The starting design was a 126-residue nanobody that sat against strands and loops of its target, a DUF669 domain-containing protein, mainly through CDR2 and CDR3. All structures and binding effects here came from computation, not measurement.

Target sequence: MATLNFDANQVEPTNSLEPIPAGKYVAVITDSEMKPTKAGTGQYLQLTFEIIEGEFKGRLLWVRLNLDNPNETAVQIAQAELSAICRAAGVMIAKDSQELHSLPMMINVRLKRRIDTGEMHNEIRGYSATAPAPASNPAQASTAPWKR

Starting nanobody: QVQLVESGGGLVQAGDSLRLSCAASGRTSSIKALGWFRQALGKEREFVAVILWNSDIAYYTDSVKGRFTISRDNAKNTVYLQMNSLKPEDTAVYYCARAPSFSYRRYKRLGSYDYWGQGTQVTVSS

Here is the predicted structure of the unmutated complex.
């Protein structure tokens, strides 16, 4: 329980639901769930991505992969996208979608206009590994600036 | 199922450096992140730093940024906290903790960590 002395008319709301700019972001998968299609003839895997670095840390993006669908082409597209996600996460054999959780990767985010509403939304268009950070000889190459 | 053992604490003077170690054993494949928390006498346990297990991505509480560095050595299942420019305010028991998952919105919460070490005392005198 908390008492609020807050006048919403005095404060602009955050537009956390507005699209983020197109670009590349470091993200993790925080949730995954198989869901039935609207037609009831298949299932898709929904992945929740959370941005973890930069100005838009904490923003969520979603991907839906039609892994169980009567349209064979839709399944092949979903499997190719899942393969890219697995490679970006470094998990080449995944028995459970939870194995993909909490693993940093780079996602390529676009703006796309919804046909039905005309509103802009974000779409993930690509996945890659985060750049490895090791200097070849970190102990030699930058001797102890943090010790000075 | 995961055991965490801290070491490297001690008594130092203000301005000194100290390196803490956290050795993990048991089901280390279940580790997504390891963090450091500290608890000063009479205070609540507070977040210090966390590193993701499969990368060098790390986060720090504001009061230690630029002075403390968290790092990992996965071959030894060990995480380090290099503490430079120590201040008397850094005096606390330091605890290592395992997170079974990572989220940017939840990494500072005590409840995000399910296995804890016994702690190691760090005392910084003026």
């Amino acid at each position: 329980m908390a008492t609020l002395n807050f006048d919403a008319n005095q404060v602009e709301p955050t537009n956390s639901l507005e699209p983020i700019p197109a670009g590349k972001y470091v993200a993790v998968i925080t949730d995954s769930e198989m869901k039935p299609t609207k037609a009831g003839t298949g299932q898709y895997l929904q992945l929740t991505f959370e941005i973890i670095e930069g100005e838009f840390k904490g923003r969520l993006l979603w991907v839906r992969l039609n892994l169980d669908n009567p349209n064979e082409t839709a399944v092949q597209i979903a499997q190719a996208e899942l393969s890219a996600i697995c490679r970006a996460a470094g998990v080449m054999i995944a028995k459970d979608s939870q194995e993909l959780h909490s693993l940093p990767m780079m996602i390529n985010v676009r703006l796309k206009r919804r046909i039905d509403t005309g509103e802009m939304h974000n779409e993930i268009r690509g996945y890659s590994a985060t750049a490895p950070a090791p200097a070849s000889n970190p102990a030699q190459a930058s001797t102890a600036p943090w010790k000075r | 199922q995961v055991q965490l053992v801290e070491s490297g604490g001690g008594l130092v003077q203000a301005g000194d450096s100290l390196r803490l170690s956290c050795a993990a054993s048991g089901r280390t494949s279940s580790i997504k992140a390891l963090g450091w928390f500290r608890q000063a006498l009479g205070k609540e346990r507070e977040f210090v730093a966390v590193i993701l297990w499969n990368s060098d991505i790390a986060y720090y509480t504001d009061s230690v940024k630029g002075r403390f560095t968290i790092s990992r050595d996965n071959a030894k299942n060990t995480v380090y906290l290099q503490m430079n420019s120590l201040k008397p305010e850094d005096t606390a028991v330091y605890y290592c903790a395992r997170a079974p998952s990572f989220s940017y919105r939840r990494y500072k919460r005590l409840g995000s960590y399910d296995y804890w070490g016994q702690g190691t005392q760090v005392t910084v005198s003026s």

Residues are numbered sequentially along each chain, not by an antibody scheme. In CDR3, Ser103, Tyr104 and Arg105 hydrogen-bonded to target Glu50. CDR2 covered the hydrophobic target residues Ile52, Leu103 and Pro104, while Lys32 of CDR1 reached target His101 and Ser102. This nanobody was the first working design, the standard for judging each variant.

The variant with Asn54 to Trp, Ser103 to Asn and Tyr104 to His was predicted to be a much weaker binder. Asn54 had rested on target Leu103, Ser103 had bonded to target Glu50, and Tyr104 had lain against target Ile52 and Lys57. With both loops altered and no reliable pose to inspect, no single change could be blamed.

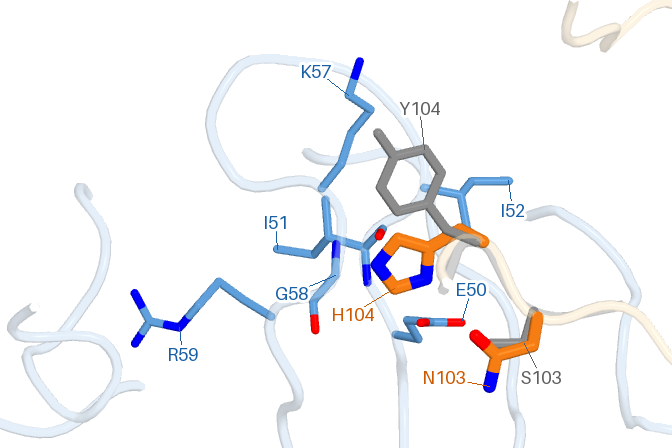
Tyr104 to His and Ser103 to Asn, overlaid on the earlier pose, with old side chains gray, new ones orange, and target residues, including Glu50, Ile52 and Lys57, blue. Dashes in these pictures mark polar contacts in a single prediction; the text follows the consensus of the predictions, so the two can differ.

Ile57 to Val with Phe102 to Leu yielded a far looser predicted binder. Both original side chains had touched target Ile52, and Ile57 also met target Pro104. The replacements were hydrophobic but smaller, so they may have left this patch poorly covered, though their placement was uncertain.

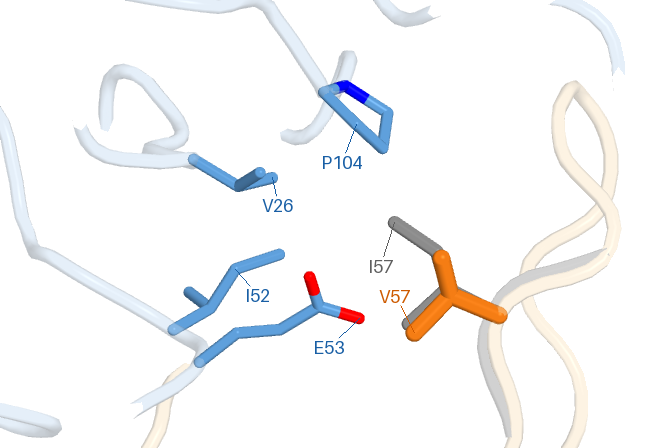
Ile57 to Val on the earlier pose, beside target Val26, Ile52 and Pro104.

Bearing Tyr59 to Lys and Arg105 to Leu, the nanobody was expected to bind much less strongly. The old side chains had hydrogen-bonded to the target backbone, Tyr59 at Ile52 and Arg105 at Gly58. No dependable pose emerged, but a leucine side chain cannot make such a bond, and lysine lacks tyrosine's rigid ring.

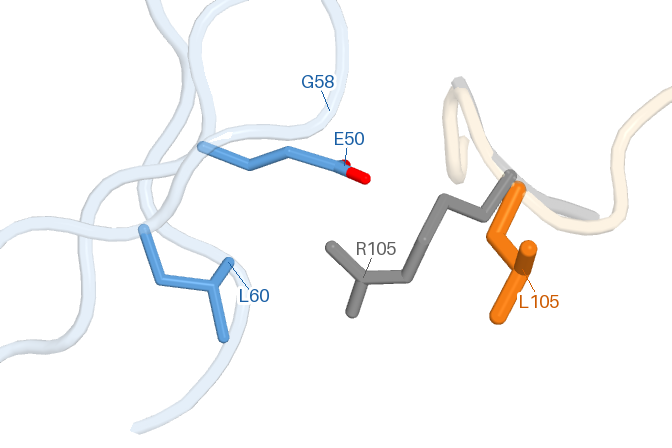
Arg105 to Leu on the earlier pose, near target Glu50, Gly58 and Leu60.

For Tyr59 to Asn with Tyr104 to Arg, predicted affinity went sharply down. Both tyrosines had contacted target Ile52, by hydrogen bonding and packing respectively. The new contacts were unresolved, although arginine could plausibly have been repelled by the nearby target Lys57.

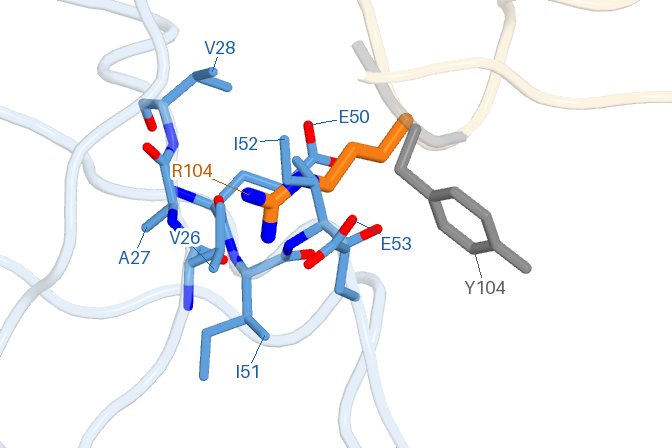
Tyr104 to Arg on the earlier pose, with target Val28, Glu50 and Ile52.

Evaluated together, Leu52 to Ile, Tyr59 to Lys and Ser101 to Thr gave far weaker computed binding. Leu52 had leaned on target Pro104, whereas Ser101 only grazed target Ser102. The variant could not be placed with confidence. Losing the ring at binder position 59 was again a suspect, as was altered branching beside the proline.

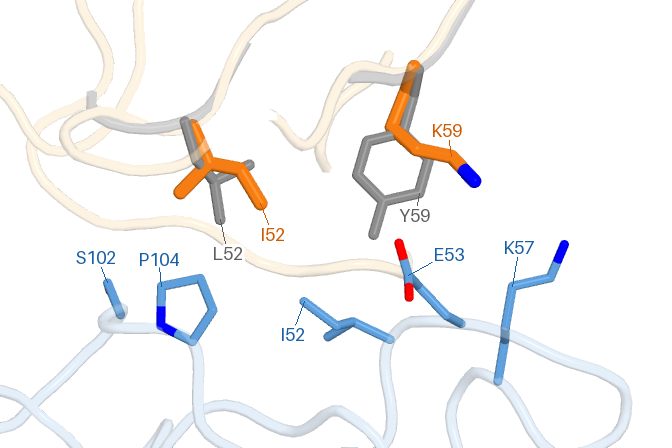
Tyr59 to Lys and Leu52 to Ile on the earlier pose, near target Ile52 and Pro104.

The Ser55 to Lys and Tyr104 to Trp variant was modelled as a much weaker binder. Ser55 had only brushed target Pro104, while Tyr104 fitted against target Ile52 and Lys57. Tryptophan's larger ring may have disturbed the adjoining backbone bond to target Glu50, but there was no trustworthy pose to check.

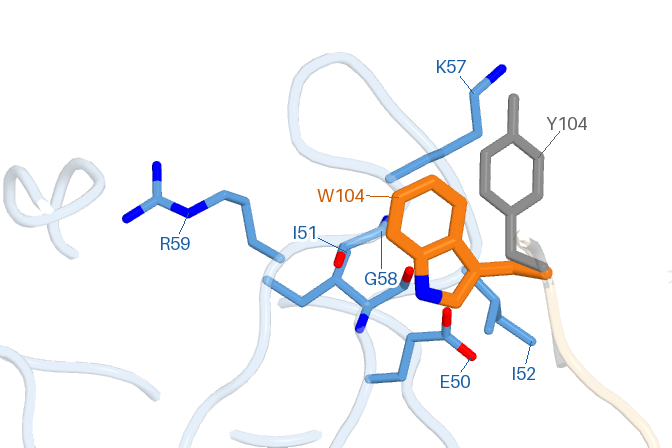
Tyr104 to Trp on the earlier pose, among target Glu50, Ile52 and Lys57.

Ile57 to Tyr with Arg105 to Asn yielded a tighter predicted binder. Tyr57 kept the contacts with target Ile52 and Pro104, extended to target Val26, Glu53 and Pro134, and hydrogen-bonded to that glutamate. Asn105 preserved arginine's bonds to target Glu50 and Gly58 while adding a side-chain bond to Glu50. The pose shifted, and Tyr104 left target Ile52. Each change offered a hydrogen-bond donor to an acidic group, so either might explain the gain. Both entered the working design.

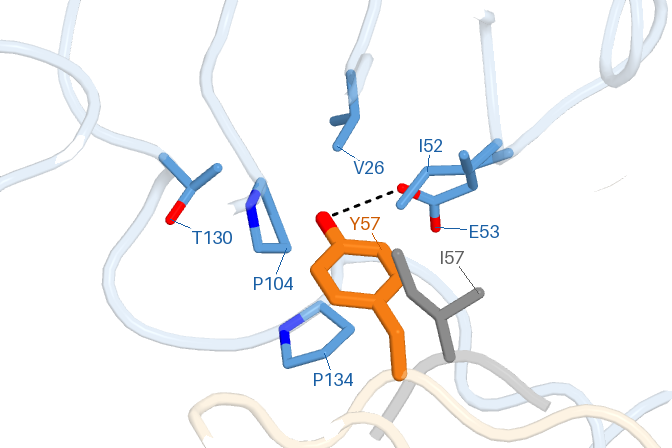
Ile57 to Tyr, with target Val26, Ile52, Glu53, Pro104 and Pro134.

Bearing Ser103 to Thr and Tyr104 to Glu, this new design was predicted to bind much less strongly. Both old residues had bonded to target Glu50, and the tyrosine lay against target Lys57 and Gly58. The pose became uncertain. Glutamate may have brought like charges together, or threonine's extra methyl group may have crowded the site.

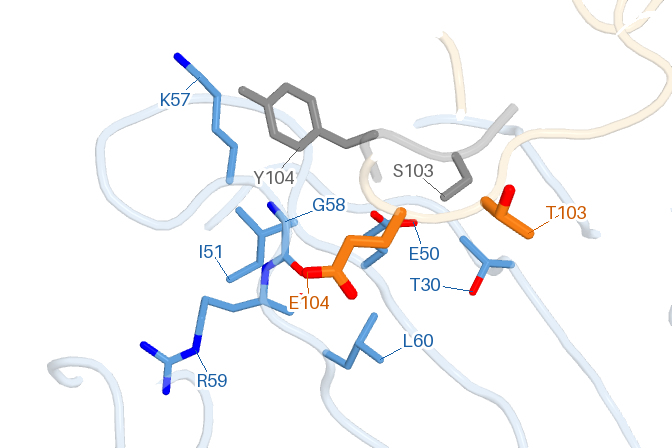
Tyr104 to Glu and Ser103 to Thr on the earlier pose, near target Glu50, Lys57 and Gly58.

With Asp56 to Leu, Tyr57 to Thr and Tyr104 to Phe, computed affinity fell steeply. Asp56 had scarcely met target Pro134, but Tyr57 had packed broadly and bonded to target Glu53, which threonine was probably too short to reproduce. Phenylalanine removed only the hydroxyl of Tyr104, whose importance could not be judged from a triple change with no settled pose.

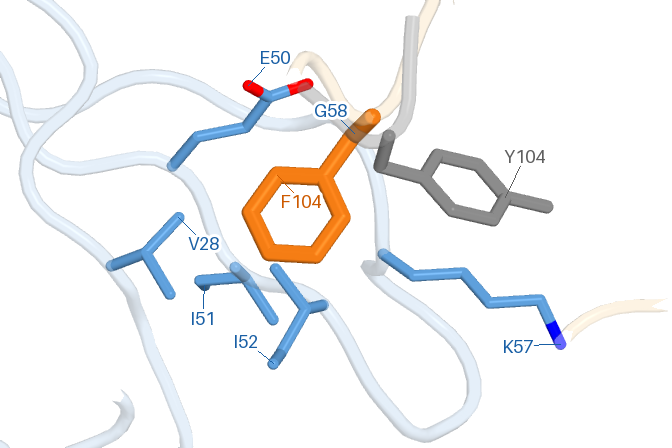
Tyr104 to Phe on the earlier pose, beside target Glu50, Lys57 and Gly58.

Evaluated as a pair, Tyr57 to His and Ser101 to Leu gave stronger predicted binding. His57 gave up target Val26 and Pro134 but still packed against target Ile52 and Pro104 and bonded to target Glu53, suggesting that a smaller polar ring sufficed. Where serine had made little contact, Leu101 reached target Thr30 and His101. The pose moved, settling Asn105 against target Glu50, and both changes were carried forward.

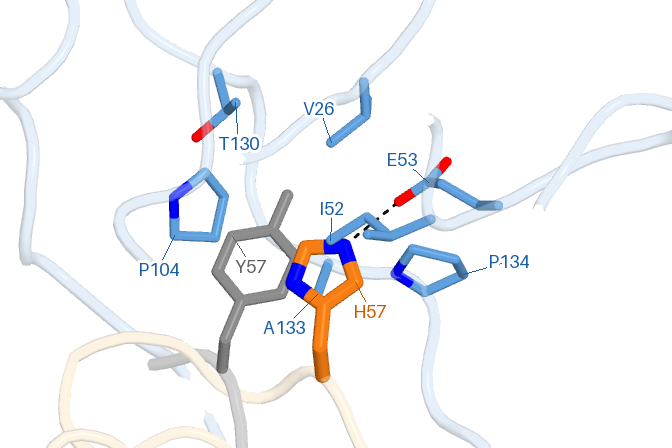
Tyr57 to His, with target Ile52, Glu53, Pro104 and Pro134.

The Ala58 to Met and Phe102 to Leu variant was a far weaker predicted binder than the working design. Ala58 had no lasting target contact, and Phe102 by then held on through a backbone bond to target Ser102, which leucine could also make. No reliable pose resulted, and the old contacts did not explain the loss.

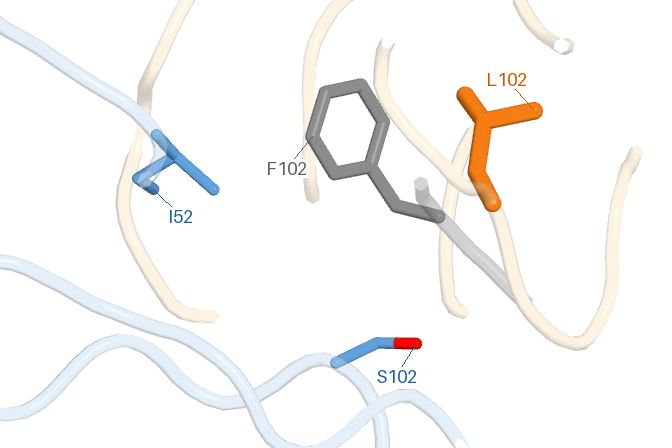
Phe102 to Leu on the earlier pose, near target Ile52 and Ser102.

Phe102 to Tyr with Tyr104 to His yielded a much looser binder in the modelling. These positions had made backbone bonds to target Ser102 and Glu50 respectively, and their new contacts were unclear. Histidine may have covered target Lys57 and Gly58 less well; simply keeping both residues aromatic was not enough.

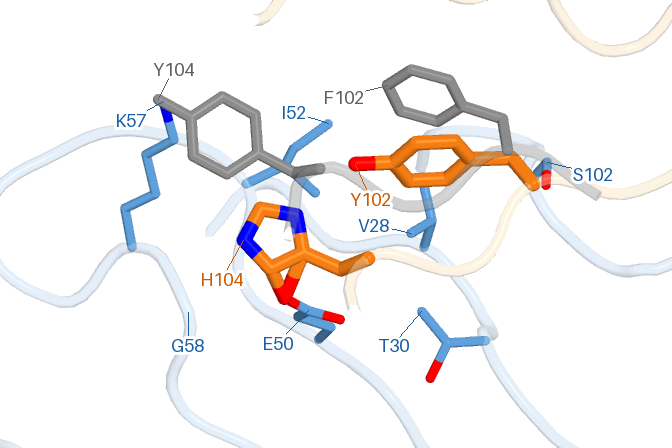
Tyr104 to His and Phe102 to Tyr, with target Thr30, Glu50, Lys57 and Ser102.

Bearing Lys32 to Gly, Tyr59 to Trp and Leu101 back to Ser, the nanobody was predicted to bind more strongly. Gly32 lost lysine's bond to the backbone of target His101 and only skimmed target Ser102. Trp59 exchanged a hydrogen bond to target Ile52 for packing against it, a natural role for a broad indole ring. Ser101 gave up leucine's contact with target Thr30 but stayed against target His101 and hydrogen-bonded to it.

As the pose shifted, Asn54 met target Trp146, His57 packed against target Glu53, and the Phe102 backbone bonded to target Thr30, while Asn105 lost its packing against target Glu50. The gain may have reflected this whole rearrangement. All three changes joined the working design.

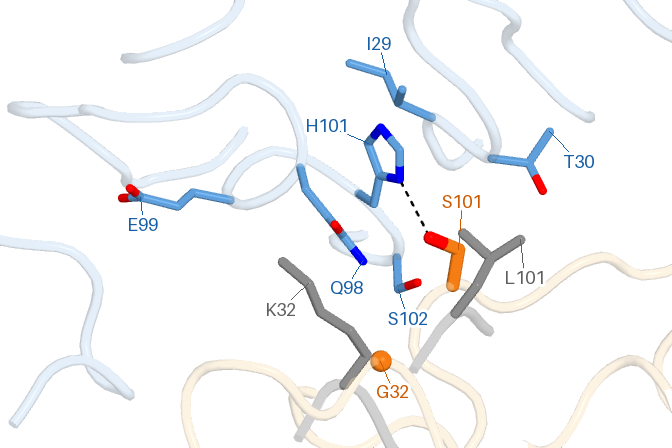
Leu101 to Ser and Lys32 to Gly, near target Thr30, His101 and Ser102.

For Ser103 to Phe with Asn105 to Glu, expected affinity dropped a long way. Both old side chains had hydrogen-bonded to target Glu50. The variant had no convincing pose, but phenylalanine cannot donate that bond, and glutamate would probably repel the target's carboxylate.

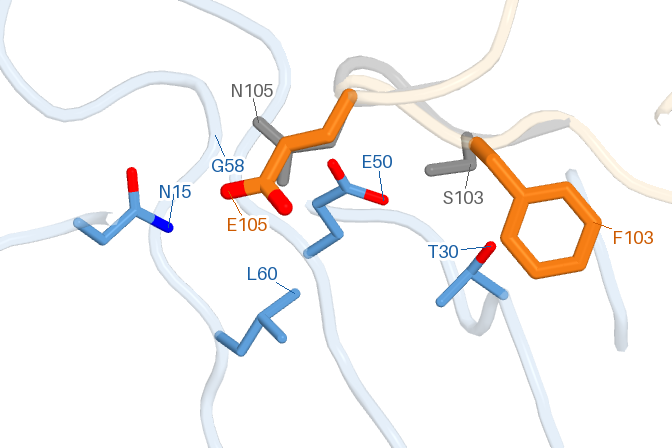
Asn105 to Glu and Ser103 to Phe on the earlier pose, with target Thr30, Glu50 and Gly58.

Evaluated together, Leu52 to Met and Ser55 to Met gave much weaker predicted binding. In the working design, both residues pressed against target Pro104. Two longer, flexible side chains may have overfilled that space, although their positions remained uncertain.

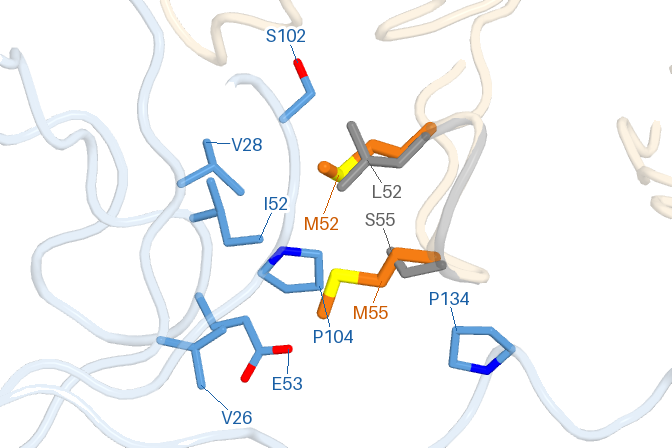
Ser55 to Met and Leu52 to Met, around target Val26, Ile52 and Pro104.

The best design overall carried Lys32 to Gly, Ile57 to His, Tyr59 to Trp and Arg105 to Asn, with Ser101 restored. It was predicted to bind far more strongly than the starting nanobody, through a confidently modelled interface.

Its sequence: QVQLVESGGGLVQAGDSLRLSCAASGRTSSIGALGWFRQALGKEREFVAVILWNSDHAWYTDSVKGRFTISRDNAKNTVYLQMNSLKPEDTAVYYCARAPSFSYNRYKRLGSYDYWGQGTQVTVSS

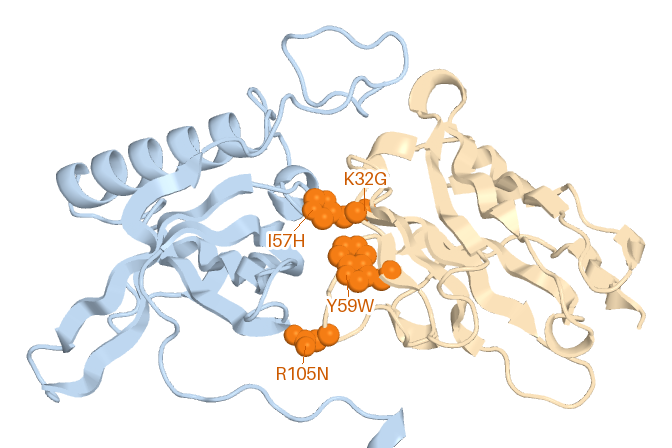
The whole final complex, with the target pale blue, the binder pale orange and side chains that differ from the start as orange spheres.

For this target, the predictions favored a CDR3 that supplied hydrogen bonds around target Glu50, using small, neutral, polar side chains at binder positions 103 and 105, with Tyr104 between them lying against target Lys57 and Gly58. Alongside, Ser101 bonded to target His101, and the Phe102 backbone to target Thr30 and Ser102. In CDR2 they favored close coverage of target Ile52 and Pro104, with leucine at binder position 52, a small residue at 55, a large aromatic at 59, and a ring at 57 able to bond to target Glu53. Binder Trp53, Asn54 and framework Asn74 added packing against target Trp146.

The predictions disfavored variants that replaced binder Leu52, Phe102, Ser103 or Tyr104, even conservatively, as well as those with long side chains at 55, valine or threonine at 57, lysine or asparagine at 59, or leucine or glutamate at 105. Because every variant combined changes, these preferences remained inferences about the individual positions.